The target was the putative deoxyribonuclease TATDN2.

Target sequence: MDVQKIVFRRQIQLALEMKKPLVIHCRDAEDDCLQILQEMVPRNYKIHCHCFTGDYSGAQRWMEAFPRLYIGLTPMVTYRQCVQTHNVARYLPLNKLLLETDAPYFLPKKIPKEEMALSHPGMAITVAERVAFFRQCSVQEVLQACRSNMRDMYGI

Starting minibinder: SPPRRPEVLDLTPFFSDADAAGDDEARATLPPFTTPEDENVVFVIDVFRNERGRLASTLRVVRFVD

Co-folded model of the target and the binder:
């Protein structure tokens, strides 16, 4: 086993020992990353796939491996060319969705009740609007699901 | 101005010798960063391919606020 995979396993082990939520941002190493996570992380552990840029079959692979996992969608869903992200928005169960903004890049913001009333224009609301468009549901339904998911994932 | 706690701590350098040491030695070299009772702390692992095409990863401990 190469040293870099040993280091990754040790980093995972620390998070498990401290019993803290895992946020995973994976680029170009999805097969190795998922294999190692499946070997080490209990199936019922809460994981946030941060800044997800894969296709829906990729999202299904993560969700099958970890039933309590959440998929984070970024403002990429608003870009005309990002067909893979559009399909994730269309087909992802709402109880697996987290909404992300560009800043900060690696954590979704807590969505306060006031912002769920759409009183603050922002990138998170724009992402919610595009997801609602692709799913043919209300923006409030998307925001409410994300708030529930944030509460489950982070205890906020 | 009140003192500020770090919101992000990069622990990546503390795992460079992981293959030569067990978990207890890795824990012994870590700075104090959190306890199991901290409620607003998450572990962020970035996983990617380095220039040699091998899996690489970084670890940050992130404290979030309301």
């Amino acid at each position: 086993m190469d040293v870099q995979k040993i280091v990754f396993r040790r980093q995972i082990q620390l998070a498990l020992e401290m019993k803290k939520p895992l946020v995973i941002h994976c680029r170009d190493a999805e097969d190795d990353c998922l294999q190692i996570l499946q070997e080490m992380v209990p199936r019922n552990y809460k994981i946030h796939c941060h800044c997800f840029t894969g296709d829906y079959s990729g999202a299904q692979r993560w969700m099958e491996a970890f039933p309590r996992l959440y998929i984070g969608l970024t403002p990429m869903v608003t870009y005309r060319q990002c067909v893979q992200t559009h399909n994730v928005a269309r087909y992802l169960p709402l109880n697996k969705l987290l909404l992300e903004t560009d800043a900060p890049y690696f954590l979704p913001k807590k969505i306060p009740k006031e912002e769920m009333a759409l009183s603050h224009p922002g990138m998170a609301i724009t992402v919610a609007e595009r997801v609602a468009f692709f799913r043919q549901c209300s923006v409030q339904e998307v925001l409410q699901a994300c708030r529930s998911n944030m509460r489950d994932m982070y205890g906020i | 101005s009140p003192p500020r706690r770090p919101e992000v701590l990069d622990l990546t350098p503390f795992f460079s010798d992981a293959d030569a040491a067990g978990d207890d030695e890795a824990r012994a070299t870590l700075p104090p960063f959190t306890t199991p009772e901290d409620e607003n702390v998450v572990f962020v692992i970035d996983v990617f391919r380095n220039e040699r095409g091998r899996l690489a990863s970084t670890l940050r401990v992130v404290r979030f606020v309301d």

All structures and binding outcomes here are computational predictions, and none came from an assay.

## Round 1: T29A and R54G

The binder's T29, in its helix, had no stable contact with the target, while R54, in strand 3, only grazed target D2 and Q4. With T29A and R54G, the binder was more likely to bind, by the model, and it became the working design.

Neither new residue engaged the target, but a binder loop did: F15 gained contact with target V7, and S16 and D19 formed backbone hydrogen bonds to target R10. The benefit may have been indirect, and neither mutation could be credited alone.

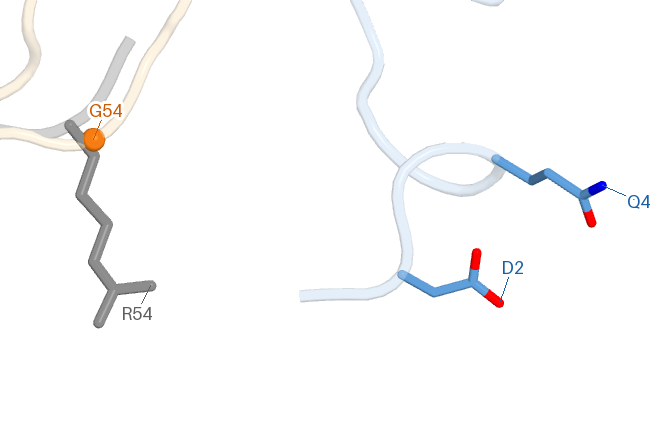
R54G beside target D2 and Q4, with the old side chain in gray, the new residue in orange and target residues in blue. The close-ups each come from a single predicted structure, whose polar contacts are dashed; the description keeps to bonds found in a majority of the models.

## Round 2: P31S, N40P and E51A

P31S in the helix and E51A in a loop changed residues outside the interface, and N40P replaced a loop residue that brushed target Y154. The set was predicted to be helpful and was carried forward.

P40 now rested against target I156, although binder S57 lost a backbone hydrogen bond to target Q11. Proline may have steadied the approach to strand 2 while adding nonpolar contact, but its contribution was not isolated.

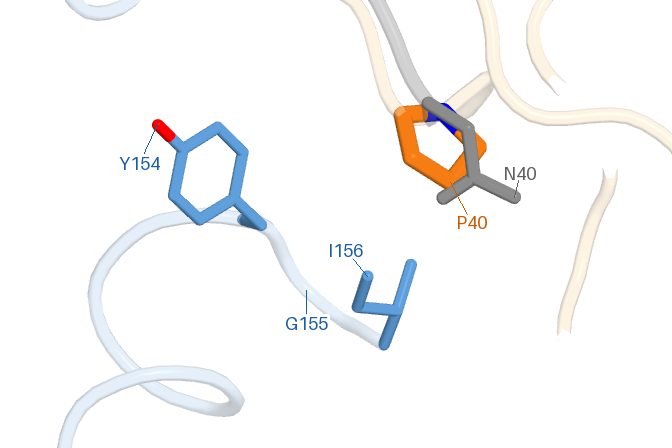
N40P with target Y154, G155 and I156.

## Round 3: T34I and F64W

T34I altered a loop residue lying against target M18, and F64W enlarged a strand 3 ring that touched target Y154 and I156. The model made this variant more likely to bind, so both mutations joined the working design.

I34 kept the M18 contact, and W64 reached target Y105 and F106 while keeping Y154 and leaving I156. Binder P36 and D38 gained backbone hydrogen bonds to target K20. Isoleucine plausibly suited the greasy methionine, and tryptophan the aromatic patch, so either could have helped.

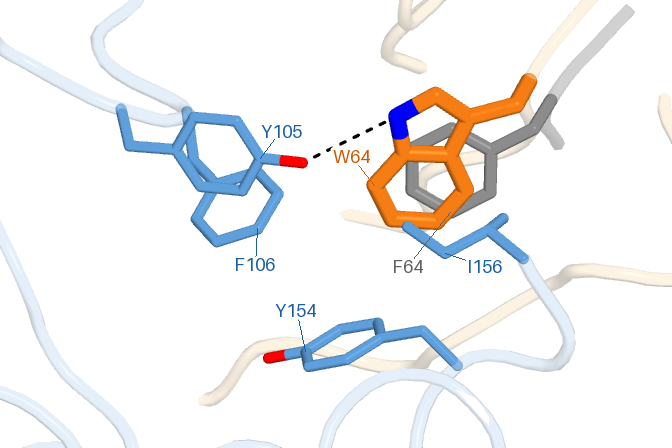
F64W among target Y105, F106, Y154 and I156.

## Round 4: R5E and A20Q

R5E reversed a charge in strand 1 that had no regular target partner, and A20Q lengthened a loop residue skimming target Q4 and R10. The pair was predicted to be harmless but no improvement, and was not kept.

E5 formed a salt bridge with target K109 and Q20 leaned on R10. Losses elsewhere may have offset these gains, as binder L55 left target I6 and W64 left target F106.

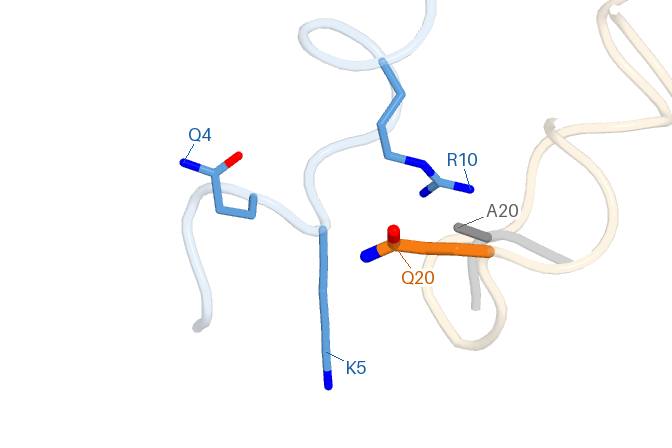
A20Q near target Q4, K5 and R10.

## Round 5: F48R and W64F

F48R replaced a strand 2 ring lying against target R27. W64F restored the original residue where tryptophan touched target Y105, F106 and Y154. By the model, binding was about as likely as before, and the working design stood.

R48 stayed against R27 despite their like charges, perhaps compensated by a new salt bridge from binder D46 to that arginine. F64 held F106 and Y154, suggesting that tryptophan was not essential there.

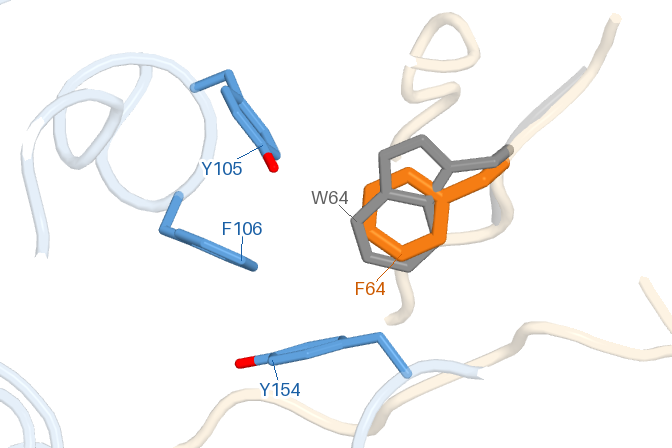
W64F with target Y105, F106 and Y154.

## Round 6: D46Q and R49W

In strand 2, D46 hydrogen-bonded to target H25. R49 lay against target D28 and A29, bonded to the D28 backbone and formed a salt bridge with target D32. Together, D46Q and R49W were predicted to be harmful and were dropped.

Q46 touched H25 without the hydrogen bond, and W49 kept the arginine's contacts except for the salt bridge. Losing these polar interactions was the likely cost, since a neutral ring cannot balance an aspartate's charge.

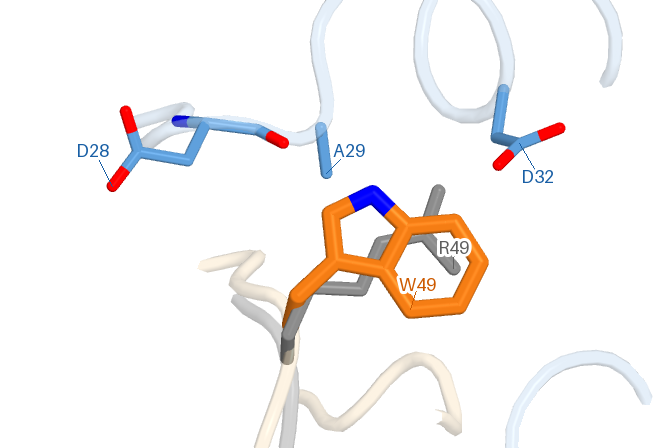
R49W beside target D28, A29 and D32.

## Round 7: L11V and F48Q

L11V shortened a loop residue in marginal contact with target L14, and F48Q swapped the ring against target R27 for an amide. The predicted effect was neutral, leaving the working design unchanged.

V11 had no lasting target contact, while Q48 still lay along R27. That arginine apparently did not need an aromatic partner.

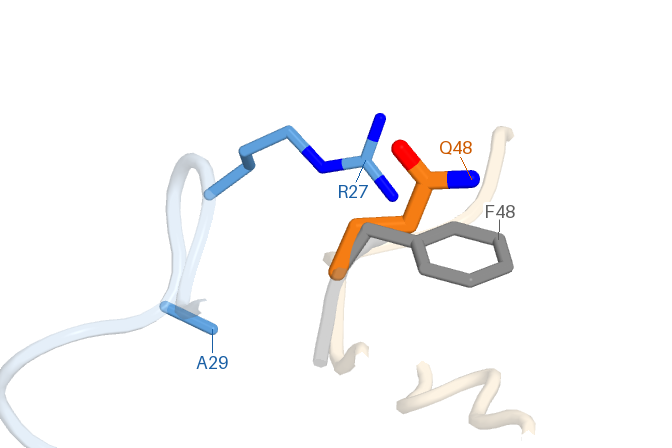
F48Q near target R27 and A29.

## Round 8: D46N and V62M

D46N removed the charge from the strand 2 residue bonded to target H25, and V62M extended a strand 3 residue that grazed target F106. The variant was neither more nor less likely to bind, by the model, and was set aside.

N46 preserved the hydrogen bond, and M62 found no stable partner. Taken with round 6, this hinted that hydrogen bonding mattered more than charge at position 46.

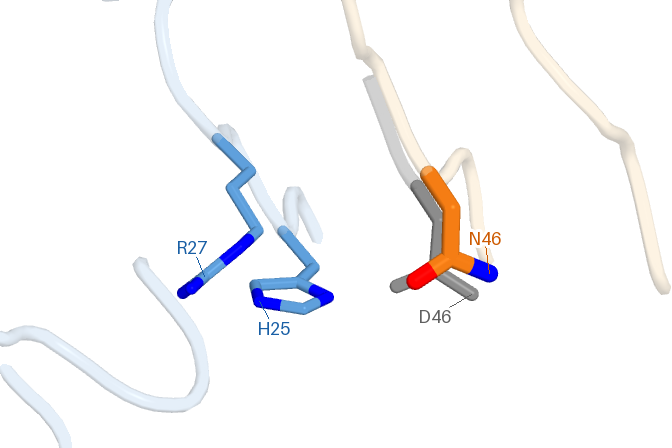
D46N with target H25 and R27.

## Round 9: R5W and D23Y

R5W changed a strand 1 residue outside the interface, while D23Y replaced a helix aspartate that formed a salt bridge with target R10. The result was less likely to bind, by the model, and was discarded.

W5 stayed clear of the target. Y23 spread over target R10, Q13 and L14 and hydrogen-bonded to E17, but the salt bridge vanished, as did binder S16's bond to R10. Broader contact probably failed to repay the disruption around that arginine.

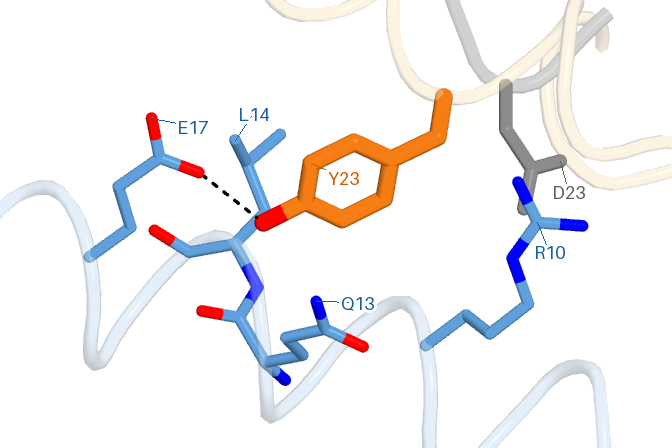
D23Y against target R10, Q13, L14 and E17.

## Round 10: F15L and R60W

F15L shrank a loop side chain nestled against target V7, R10 and Q11, and R60W replaced a strand 3 residue touching target P108. The pair was predicted to be harmful and was not adopted.

W60 added target K110, but L15 retained only Q11, and binder L30 and F43 both lost target L14. The broad phenylalanine ring may have helped seat this whole region on the target helix.

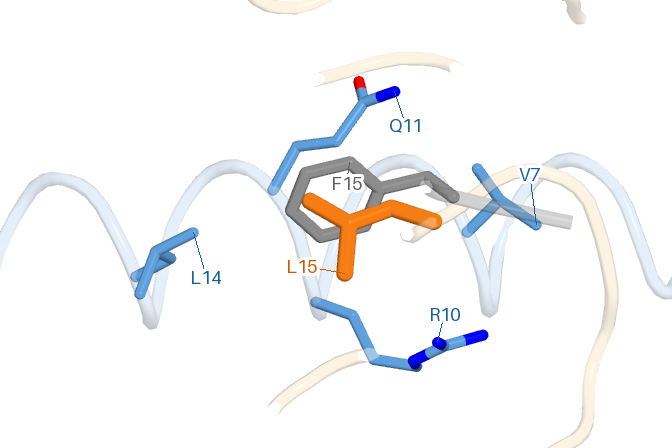
F15L beside target V7, R10, Q11 and L14.

## Round 11: F43M, F48W and L55K

In strand 2, F43 sat among target L14, A15, M18 and K20, and F48 against target R27. In strand 3, L55 touched target I6, F8 and D32. With F43M, F48W and L55K, the binder was far less likely to bind, by the model, and none was kept.

M43 preserved the backbone pairing with target P21 and V23 but lost L14 and K20. K55 traded the hydrophobic I6 and F8 for target K5 and A29, while W48 stayed on R27. Weakening separate hydrophobic anchors at once probably explained the large drop.

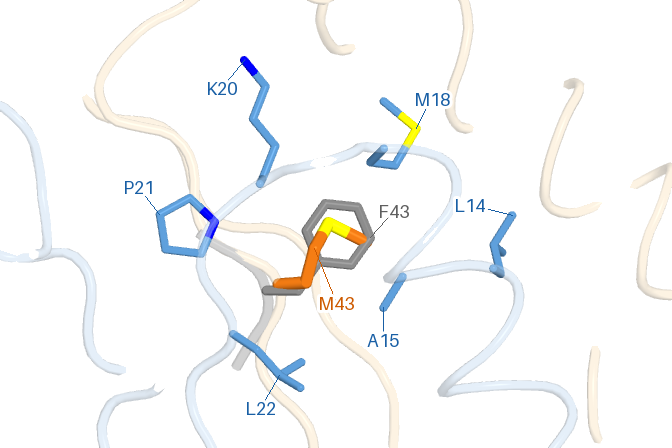
F43M among target L14, A15, M18, K20, P21 and L22.

## Round 12: E7Q, R27H and L59F

The binder's own R27, in the helix, touched target L14 and formed a salt bridge with target E17. L59 in strand 3 met target Q11, and E7 in strand 1 had no steady partner. Combining E7Q, R27H and L59F was predicted to be harmful, so the working design stayed.

H27 offered E17 a hydrogen bond in place of the salt bridge. F59 reached target L14 as binder F43 lost it, and Q7 remained unengaged. Either the mostly neutral histidine or crowding near L14 could have been responsible.

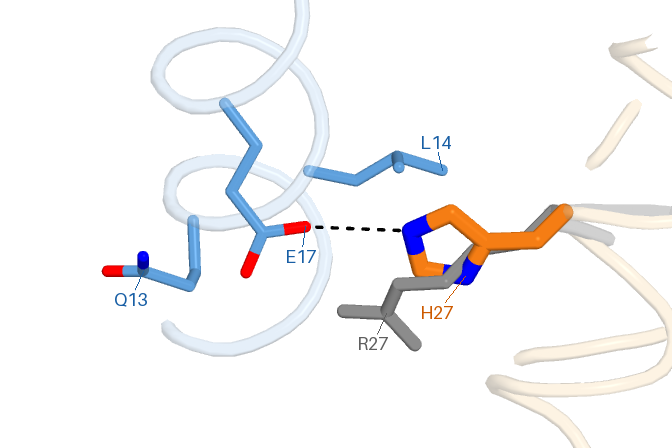
Binder R27H with target Q13, L14 and E17.

## Round 13: L55E and R60K

Both mutations fell in strand 3, L55E at the contact with target I6, F8 and D32, and R60K at the contact with target P108. Binding became less likely, by the model, and both were dropped.

E55 touched target Q4 and sat near the negative D32, while binder R49 lost its salt bridge to that aspartate. K60 let go of P108. As in round 11, a charge at position 55 seemed a poor substitute for leucine, here with repulsion added.

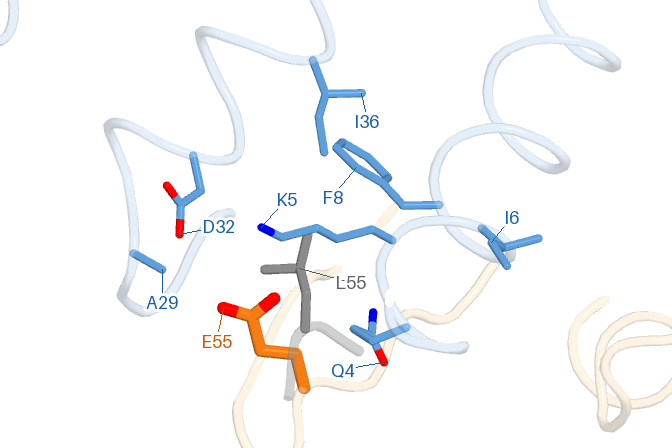
L55E amid target Q4, I6, F8 and D32.

## Round 14: E37I and F48M

E37I changed a loop residue at the fringe of target K20, and F48M replaced the ring on target R27. These mutations were predicted to be harmful and were left behind.

Their own contacts hardly changed and did not explain the result. However, binder P36 and D38 lost their backbone hydrogen bonds to K20, so isoleucine between them may have disturbed the loop.

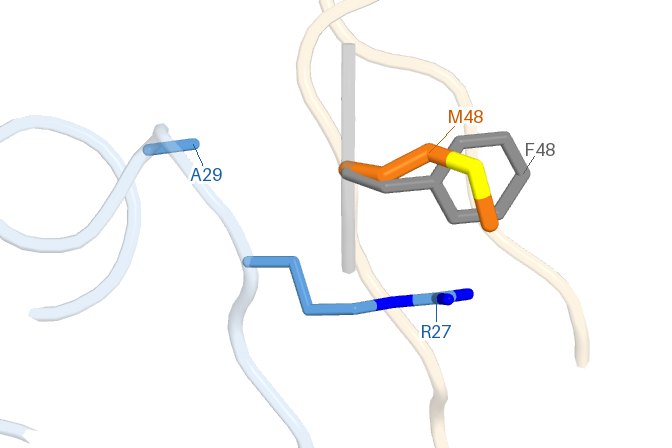
F48M near target R27 and A29.

## Round 15: A20E and F48E

A20E put an acid where the loop lightly touched target Q4 and R10, and F48E put another against target R27. The pair was predicted to be harmless, without improving on the working design.

E20 contacted target K5 and R10, and E48 formed a salt bridge with R27. Lost hydrophobic contacts may have cancelled the benefit: binder V47 left target C33, and L55 left target I6 and F8.

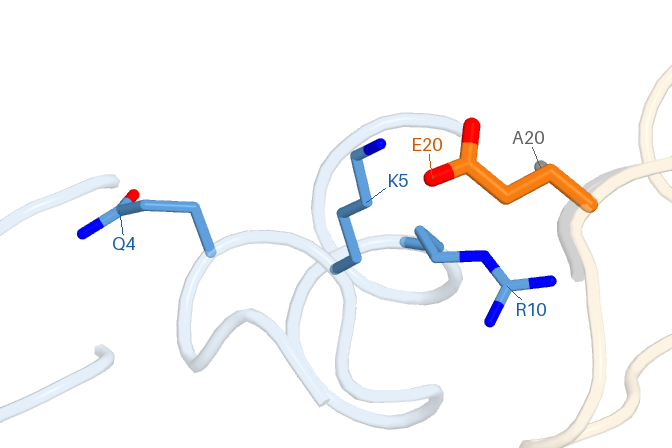
A20E beside target Q4, K5 and R10.

## Round 16: A18E, V47L and F48Q

Loop residue A18 grazed target Q4. In strand 2, V47 touched target F8 and C33 and paired with the backbone of target H25 and R27, while F48 lay on R27. After A18E, V47L and F48Q, binding was about equally likely, by the model, and nothing was carried forward.

L47 kept valine's contacts and added target A29, Q48 hydrogen-bonded to R27, and E18 had no stable partner. Position 47 apparently had room for a slightly larger aliphatic side chain.

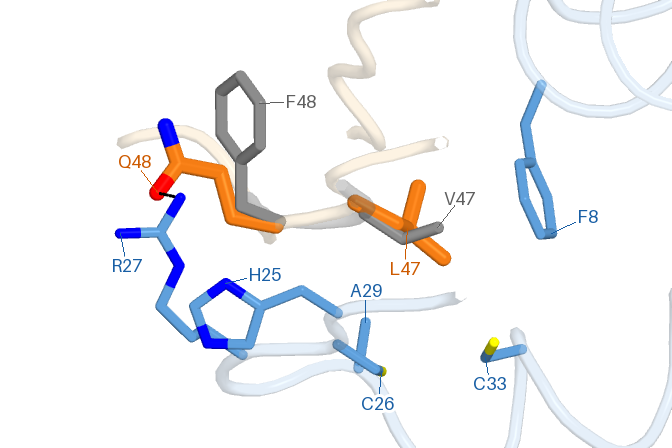
V47L and F48Q with target F8, H25, C26, R27, A29 and C33.

## Round 17: D17S and R27L

D17S changed a loop residue brushing target Q4 and V7, and R27L replaced the helix arginine that touched target L14 and paired with target E17. The combination was predicted to be harmful and was rejected.

S17 gained a backbone hydrogen bond to target R10, while L27 kept L14 but lost the salt bridge. Echoing round 12, this suggested that E17 favored a positive partner, although neither round changed position 27 alone.

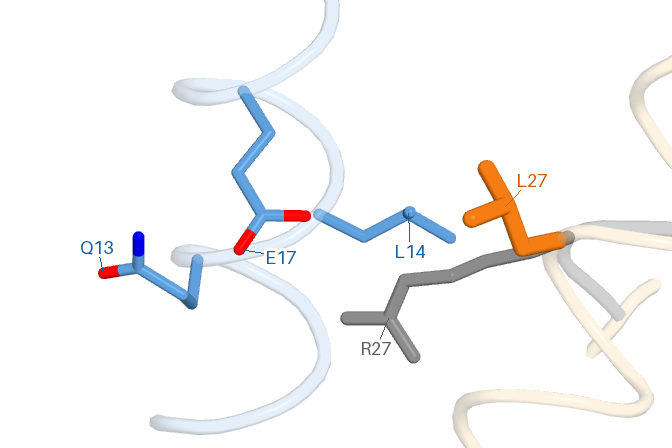
Binder R27L beside target Q13, L14 and E17.

## The resulting design

The best design was the one from round 3, carrying T29A, P31S, T34I, N40P, E51A, R54G and F64W. By the model, it was far more likely to bind than the starting minibinder.

Final sequence: SPPRRPEVLDLTPFFSDADAAGDDEARAALSPFITPEDEPVVFVIDVFRNARGGLASTLRVVRWVD

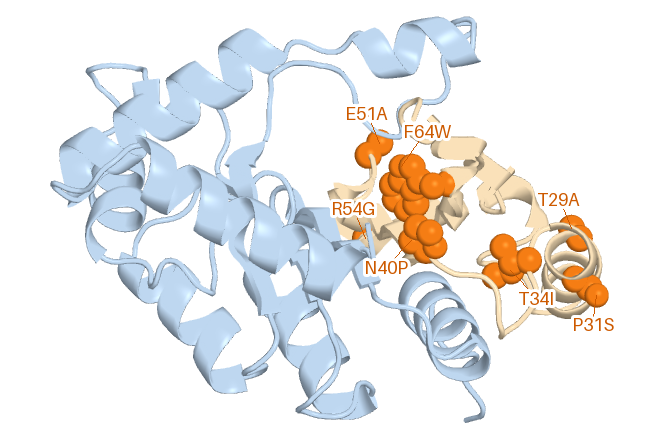
The final complex, with the target in pale blue, the binder in pale orange and side chains that differ from the start as orange spheres.

## What this target wants from a binder

The predictions favored a binder strand whose F43, I45 and V47 paired with the target backbone between P21 and R27, surrounded by hydrophobic contacts. The preferred binder side chains were aromatic at 15, 43 and 64 and aliphatic at 34, 45, 47 and 55. Because mutations came in groups, these individual preferences remain inferences.

Around that core, the predictions favored complementary charges: binder D23 for target R10, binder R27 for target E17 and binder R49 for target D32. Aspartate or asparagine at 46 supplied a hydrogen bond to target H25, and position 48 tolerated arginine, glutamine or glutamate.

They argued against charging position 55, removing the rings at 15 and 43, disturbing the loop that held target K20, or trading an established salt bridge for a bulkier side chain.